Nanobody replacements against a bacterial helix-turn-helix protein

The target is a bacterial DNA-binding HTH domain-containing protein, possibly just one domain of it: MPPIAKDRIERAARIYASNHDAGSALGIAPGSFSRLCRRYGIETPQARKRRQRSEWTQDHFSLHNREEQ

The starting nanobody (VHH): QVQLVESGGGLVQAGGSLRLSCAVSGRTLSIDAVGWFRQAPGKEREFVAGIFTDDGEIYVADSAKGRFTISRDNAKNSVYLQMDSLKPEDTALYYCAARGVGVVGPYYDPSAYNYWGQGTQVTVSS

Computed backbone of the complex, before any changes:
């Protein structure tokens, strides 16, 4: 089978909210999708959510001091 | 923000084993992956093994497959590299490195890691 083009992987990572949905769109398992992204240096939907959550936490920490936990 | 402390290096004979530890402290929720790299004198720093925080997926360099195992202990905020069947060519300074969330780059690229320990020496004698 021909390999999935990098730009298709990039688009799927931008379009879908989860690694599962992105993988399904490309006809591959979520684990295969994430491994391809990590090989190419593409941020997965799951990693994007972690980054966005981290930015939110930093903003609130600056305003209200970091809460324990 | 993030501090990494390696331990467990030393002198070992070929065929032997060592277990390296990397204690991760600070803002650990901002870490996407932890990896081990090594650098022998006169050579470039190379990826050995890594583990991603969100799904626990593991990546191991071809030179280490079947011999090295990476694992983590979330309770201790630590990542381990079990090195078995050691060879003289494994002699190097071993670094623990962490990748912050939002950093771009392939998992094996040292430039994709923005936090580094000071390294622990592994010397394998024949």
């Amino acid at each position: 089978m021909p390999p999935i083009a990098k730009d298709r992987i990039e688009r799927a990572a931008r379009i879908y909210a989860s690694n599962h949905d992105a993988g399904s769109a490309l006809g591959i398992a979520p684990g295969s999708f994430s491994r391809l992204c990590r090989r190419y240096g593409i941020e997965t939907p799951q990693a994007r959510k972690r980054r966005q959550r981290s930015e939110w936490t930093q903003d609130h920490f600056s305003l209200h001091n970091r809460e324990e936990q | 923000q993030v501090q990494l402390v390696e331990s467990g290096g030393g002198l070992v004979q070929a065929g032997g084993s060592l277990r390296l530890s990397c204690a991760v402290s600070g803002r650990t929720l901002s870490i996407d992956a932890v990896g081990w790299f090594r650098q022998a004198p006169g050579k470039e720093r190379e990826f050995v093994a890594g583990i991603f925080t969100d799904d626990g997926e593991i990546y191991v360099a071809d030179s280490a497959k079947g011999r090295f195992t990476i694992s983590r202990d979330n309770a201790k905020n630590s990542v381990y590299l079990q090195m078995d069947s050691l060879k003289p060519e494994d002699t190097a300074l071993y670094y623990c490195a962490a990748r912050g969330v939002g950093v771009v780059g392939p998992y094996y690229d040292p430039s994709a890691y923005n936090y580094w320990g000071q390294g622990t020496q592994v010397t394998v004698s024949s």

The site is mostly helical and rich in arginine. At the start, the binder's CDR2 forms salt bridges from Asp54 and Asp55 to target Arg38 and from Glu57 to target Arg35. CDR1 meets target Arg50, while CDR3 lies against target Arg38, Arg39, Gly41, Arg50 and Arg51.

Numbering runs sequentially along each chain, without an antibody scheme. All structures here are computational predictions, and each outcome comes from scoring the modelled interface rather than from a measurement.

1. Binder Asp32 to Phe, in CDR1, is predicted to bind far worse than the starting design. The Asp forms a salt bridge with target Arg50, and the variant cannot be placed reliably on the target. Lost charge pairing, the bulk of the ring or both could be responsible.

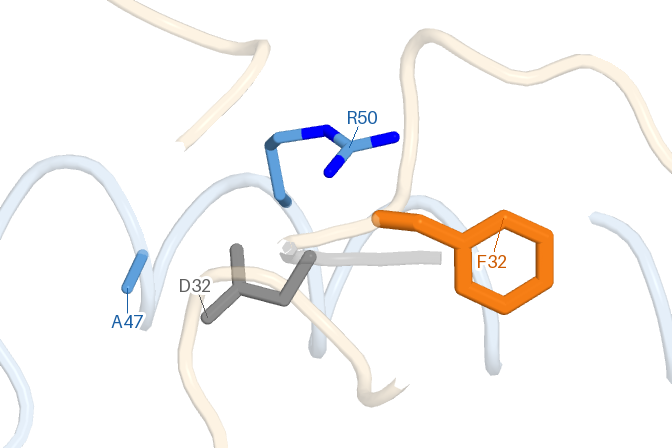
Binder Asp32 to Phe overlaid on the parent's pose, with the old side chain in gray, the new one in orange and target Ala47 and Arg50 in blue. These views use one predicted model apiece and draw its polar contacts as dashes; the text counts only contacts that most of the models share.

2. With binder Tyr107 to Val, in CDR3, predicted binding is much weaker. The Tyr rests against target Arg38 and Arg39, and its backbone hydrogen-bonds to that of Arg38. No dependable binding mode emerges with Val, which suggests that a short, branched side chain cannot stand in for the broad ring.

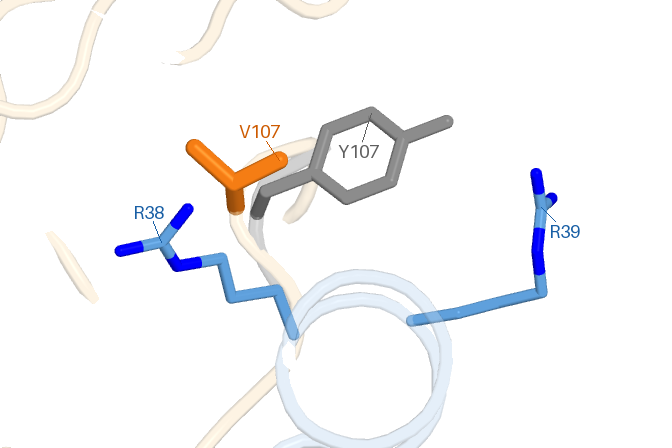
Binder Tyr107 to Val overlaid on the parent's pose, with target Arg38 and Arg39.

3. Binder Asp54 to Pro, Asp55 to Ser and Ile58 to Leu, all in CDR2, together score far below the parent. Both aspartates pair with target Arg38, and the Ile58 backbone hydrogen-bonds to target Arg35. The variant's placement is uncertain. Losing the acids is a plausible cause, but this step cannot separate the replacements.

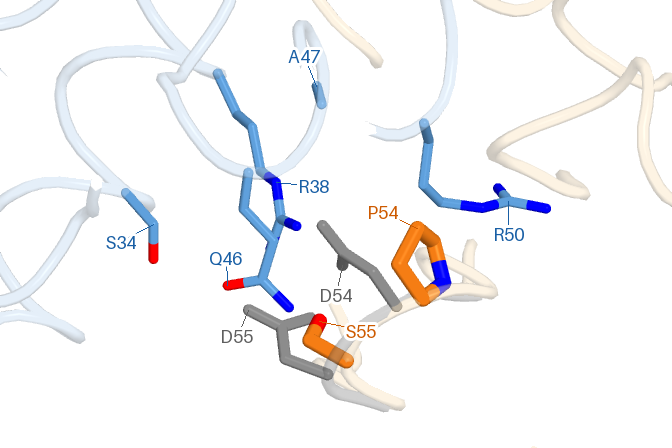
Binder Asp54 to Pro and Asp55 to Ser overlaid on the parent's pose, near target Arg38, Gln46 and Arg50.

4. Binder Glu57 to Lys, in CDR2, is predicted to diminish binding. The salt bridge to target Arg35 disappears, and the nanobody adopts a different pose in which Lys only grazes target Pro3 and Arg39. A positive charge is probably unwelcome beside Arg35.

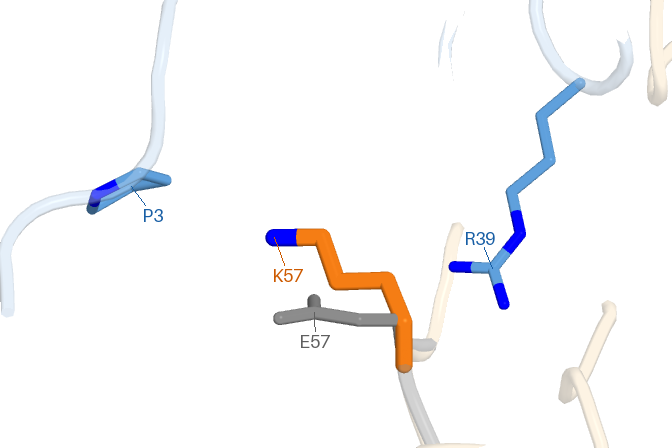
Binder Glu57 to Lys with target Pro3 and Arg39, the parent overlaid on the new pose.

5. For binder Gly102 to Tyr, in CDR3, predicted binding is reduced. Gly has only marginal contact with target Glu43 and Arg51, whereas Tyr lies against Arg51 and hydrogen-bonds to target Ser54 and Gln58. These added contacts do not explain the result; the loop may need glycine's flexibility.

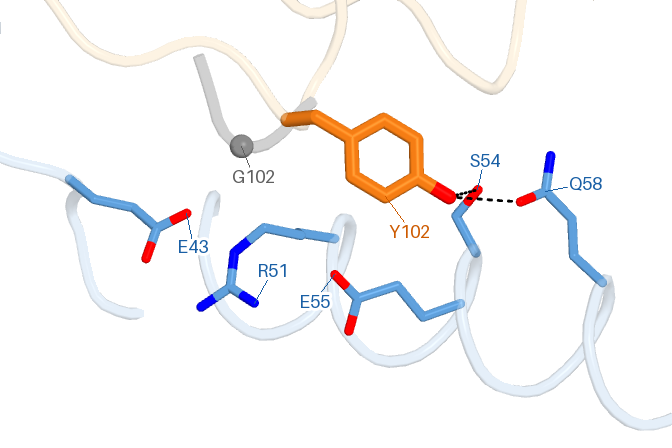
Binder Gly102 to Tyr near target Glu43, Arg51, Ser54 and Gln58.

6. Combining binder Asp54 to Trp, Pro106 to Leu and Tyr107 to Gln makes predicted binding far weaker. The step removes a CDR2 salt bridge to target Arg38, the CDR3 proline against target Gly41 and the ring against target Arg38 and Arg39. No convincing complex results, and any of the replacements could contribute.

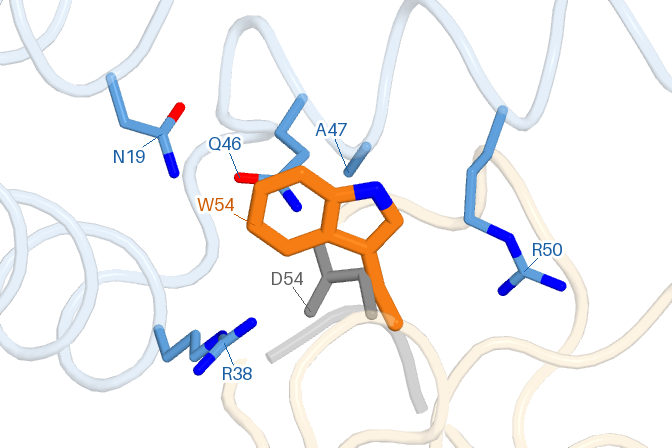
Binder Asp54 to Trp overlaid on the parent's pose, near target Arg38, Gln46 and Arg50.

7. Binder Asp54 to Arg scores far below the parent. Asp pairs with target Arg38 and sits against target Gln46, while the variant has no trustworthy pose. Charge repulsion is a likely factor, and the poor showing of every variant lacking Asp54 fits a preference for a small acid here.

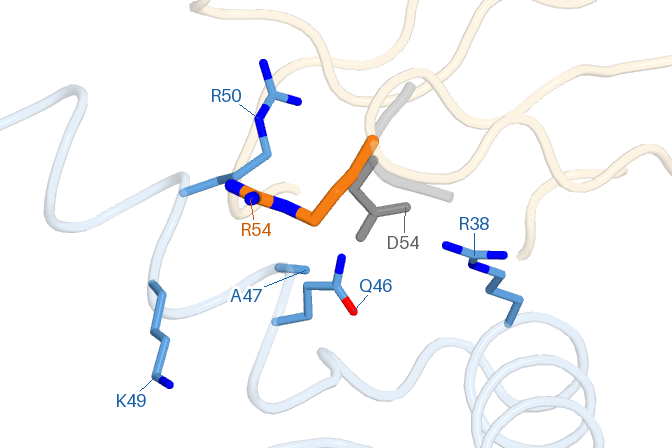
Binder Asp54 to Arg overlaid on the parent's pose, near target Arg38, Gln46, Lys49 and Arg50.

8. Binder Val101 to Glu, in CDR3, is predicted to bind worse. Val nestles against target Arg50 and Arg51. Glu keeps the Arg51 contact and adds a hydrogen bond to target Ser54, but gives up Arg50. Arginine has a hydrocarbon stem as well as a charged tip, and this position seems to favor nonpolar contact over another acid.

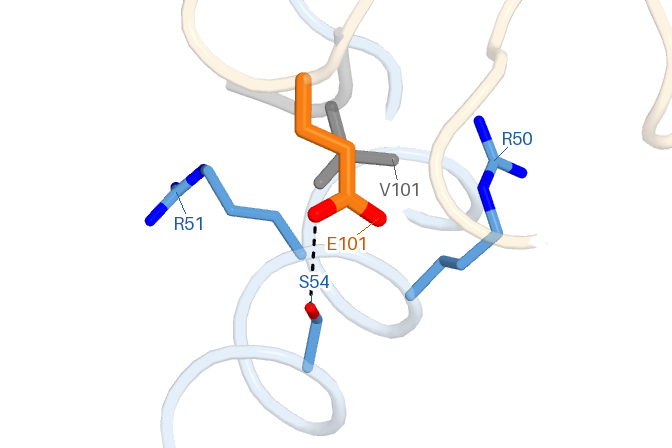
Binder Val101 to Glu with target Arg50, Arg51 and Ser54.

9. Binder Glu57 to Asp is predicted to bind better. Glu pairs with target Arg35 alone, while Asp bridges to both Arg35 and Arg38. The shorter side chain apparently positions the same charge more usefully. This variant becomes the parent.

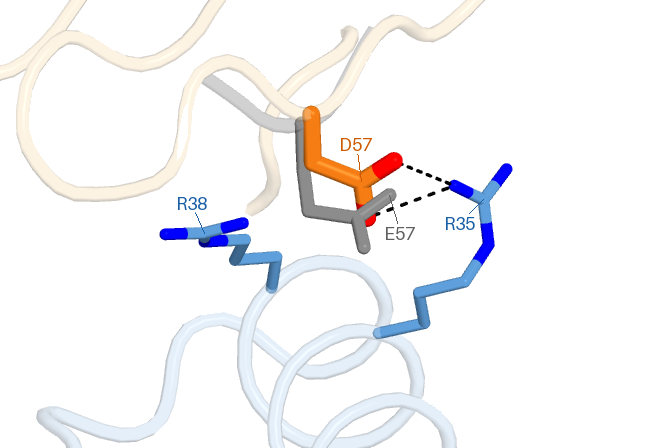
Binder Glu57 to Asp with target Arg35 and Arg38.

10. After binder Phe52 to Tyr, in CDR2, predicted binding is essentially unchanged. Either ring rests on target Arg38, so the hydroxyl seems to add little. The parent keeps Phe.

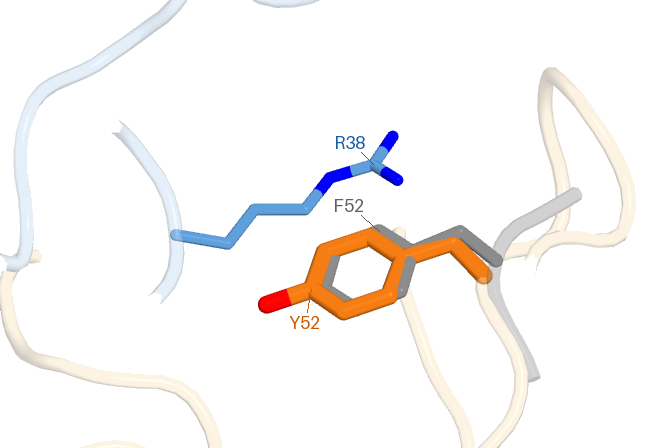
Binder Phe52 to Tyr with target Arg38.

11. Binder Gly100 to Leu, Val101 to Leu and Val104 to Leu, all in CDR3, are together predicted to boost binding. Leu101 keeps the contacts with target Arg50 and Arg51 and also reaches Ala47. Before and after, position 100 has no consistent target contact and position 104 only brushes target Gly41. Elsewhere, binder Asp32 and Asp57 lose their salt bridges to target Arg50 and Arg38, respectively, and binder Pro106 no longer rests on Gly41. Broader nonpolar contact at 101 may outweigh those losses, though no replacement is tested alone. All three carry forward.

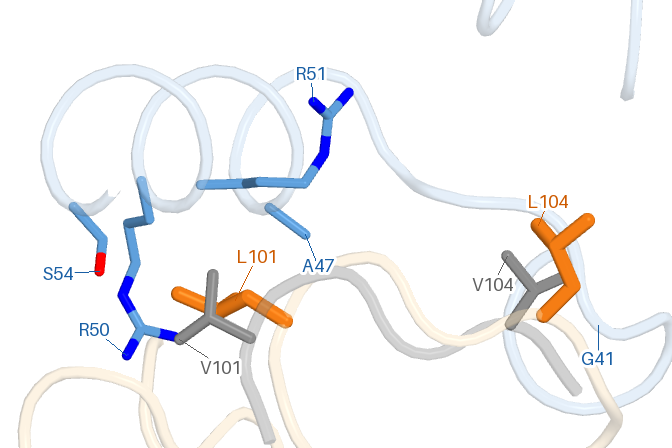
Binder Val101 to Leu and Val104 to Leu near target Gly41, Ala47, Arg50 and Arg51.

12. Binder Asp32 to Gly scores below the new parent. By now Asp only skims target Ala47 and Arg50, and Gly makes no lasting contact. Binder Asp57 regains its bridge to target Arg38, but binder Ile31 loses its backbone hydrogen bond to Arg50 and binder Leu101 loses its contact with Ala47. Asp32 may therefore help hold nearby residues in place.

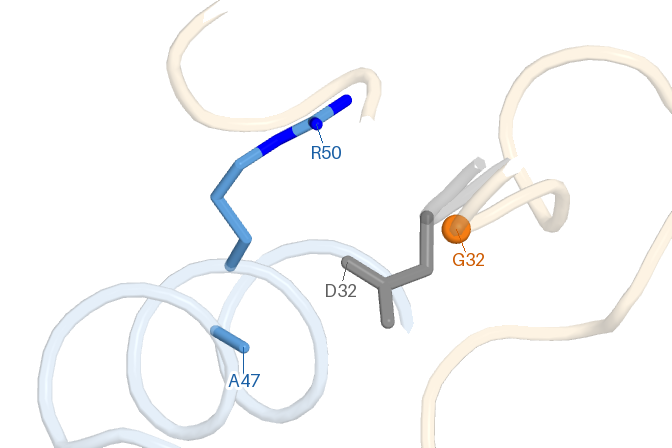
Binder Asp32 to Gly with target Ala47 and Arg50.

13. With binder Gly105 to Arg, in CDR3, predicted binding is stronger. Both residues make only glancing contact with target Arg38 and Gly41, so direct contacts do not explain the gain. Binder Leu104 now settles against target Glu43 and binder Pro106 against target Arg39, while binder Asp57 loses its close packing with target Arg35 but keeps the salt bridge. A shift in the loop is a possible cause. Arg105 joins the parent.

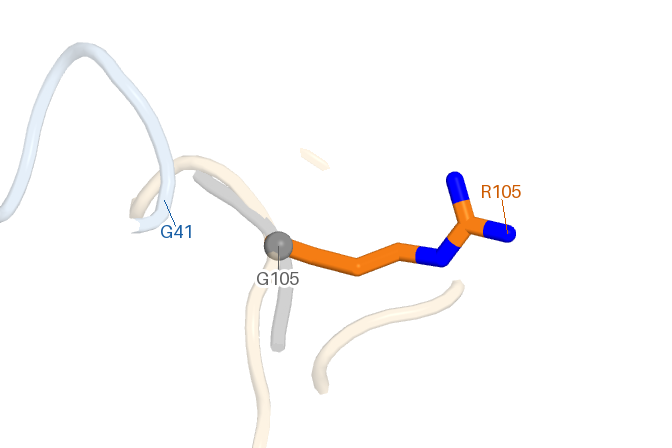
Binder Gly105 to Arg with target Gly41.

14. Binder Pro106 to Val is predicted to diminish binding sharply. Pro lies against target Arg39, whereas Val contacts target Tyr40, and binder Asp54 gains packing against target Arg50. That exchange hardly accounts for so large a drop; proline's rigid ring may be setting the shape of CDR3.

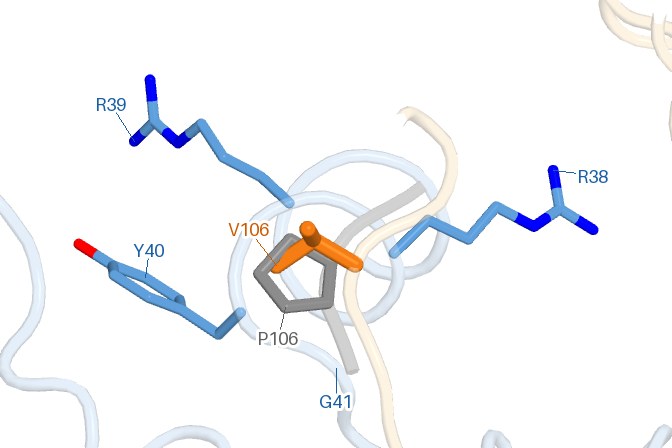
Binder Pro106 to Val with target Arg38, Arg39, Tyr40 and Gly41.

15. For binder Tyr59 to Ile, Leu101 to Gly and Gly102 to Pro, predicted binding is greatly reduced. In the parent's CDR2, Tyr59 lies across target Arg35 and Arg38 and hydrogen-bonds to the latter. Leu101 covers target Ala47, Arg50 and Arg51, and Gly102 grazes target Glu43 and Arg51. The variant cannot be positioned with confidence. Lost packing and a constrained backbone could both matter, but their shares are unknown.

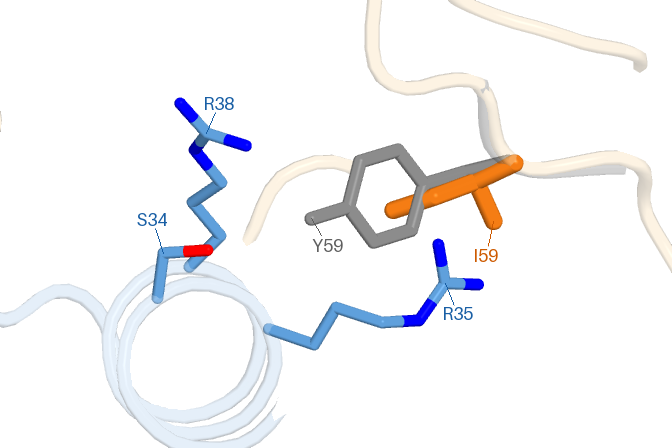
Binder Tyr59 to Ile overlaid on the parent's pose, with target Ser34, Arg35 and Arg38.

16. Binder Tyr108 to Ala, in CDR3, scores below the parent. Tyr has just a faint contact with target Arg39, and Ala has no persistent one. The interface offers little explanation, so the ring may instead support the loop itself.

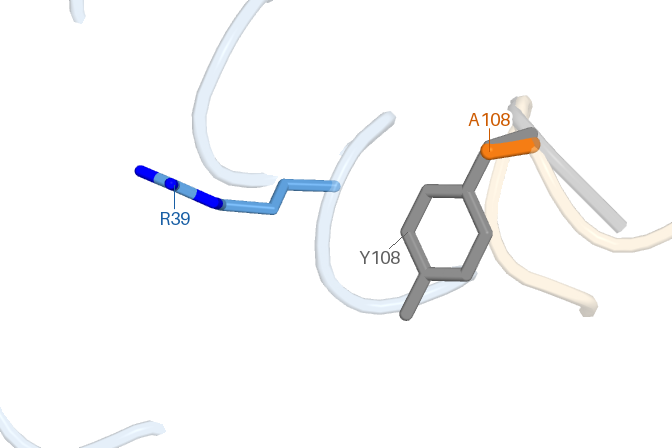
Binder Tyr108 to Ala with target Arg39.

17. The variant with binder Leu29 to Ser, Leu101 to Glu and Asp109 to Glu is predicted to bind far worse. In CDR1, the Leu29 backbone hydrogen-bonds to target Arg50. In CDR3, Leu101 sits against target Ala47, Arg50 and Arg51, while Asp109 has no regular target partner. The model finds no reliable arrangement for this variant. Glu101 is also unfavorable in step 8, but cannot take the whole blame here.

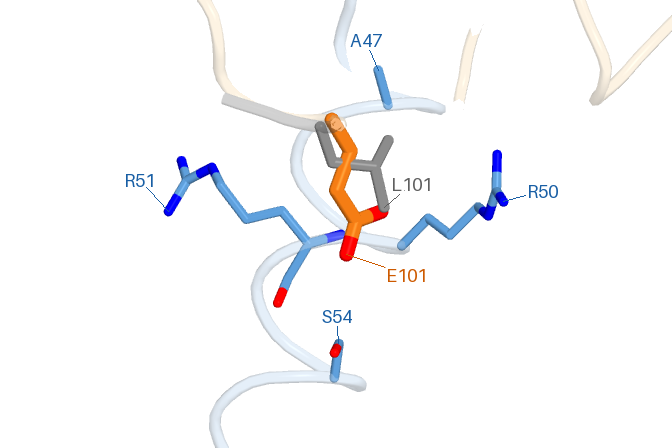
Binder Leu101 to Glu overlaid on the parent's pose, with target Ala47, Arg50, Arg51 and Ser54.

The best design overall is the one from step 13, carrying Glu57 to Asp, Gly100 to Leu, Val101 to Leu, Val104 to Leu and Gly105 to Arg. It scores far above the start, and its interface is modelled with confidence.

Final sequence: QVQLVESGGGLVQAGGSLRLSCAVSGRTLSIDAVGWFRQAPGKEREFVAGIFTDDGDIYVADSAKGRFTISRDNAKNSVYLQMDSLKPEDTALYYCAARLLGVLRPYYDPSAYNYWGQGTQVTVSS

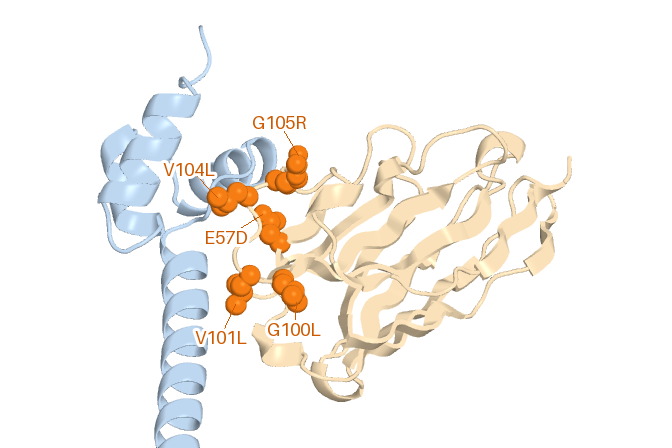
The whole final complex, with the target in pale blue, the binder in pale orange and side chains that differ from the start as orange spheres.

Against this target, the predictions favor short acids at the arginine tips and aromatic or aliphatic side chains along their flanks. In the final CDR2, Asp54 pairs with target Arg50 (its starting partner is Arg38), Asp55 with target Arg38 and Asp57 with target Arg35. Binder Tyr59, Tyr107 and either Phe or Tyr at 52 supply rings around target Arg38, while the backbones of binder Leu29 and Ile31 hold target Arg50.

In CDR3, the predictions favor a nonpolar residue at 101, best as Leu alongside Leu100 and Leu104, together with Gly102, Arg105 and Pro106. They also favor keeping binder Asp32 and Tyr108, despite their slight direct contact. They disfavor positive charge at binder positions 54 and 57, Glu at 101, Tyr at 102, Phe at 32, and giving up the proline at 106 or the ring at 107.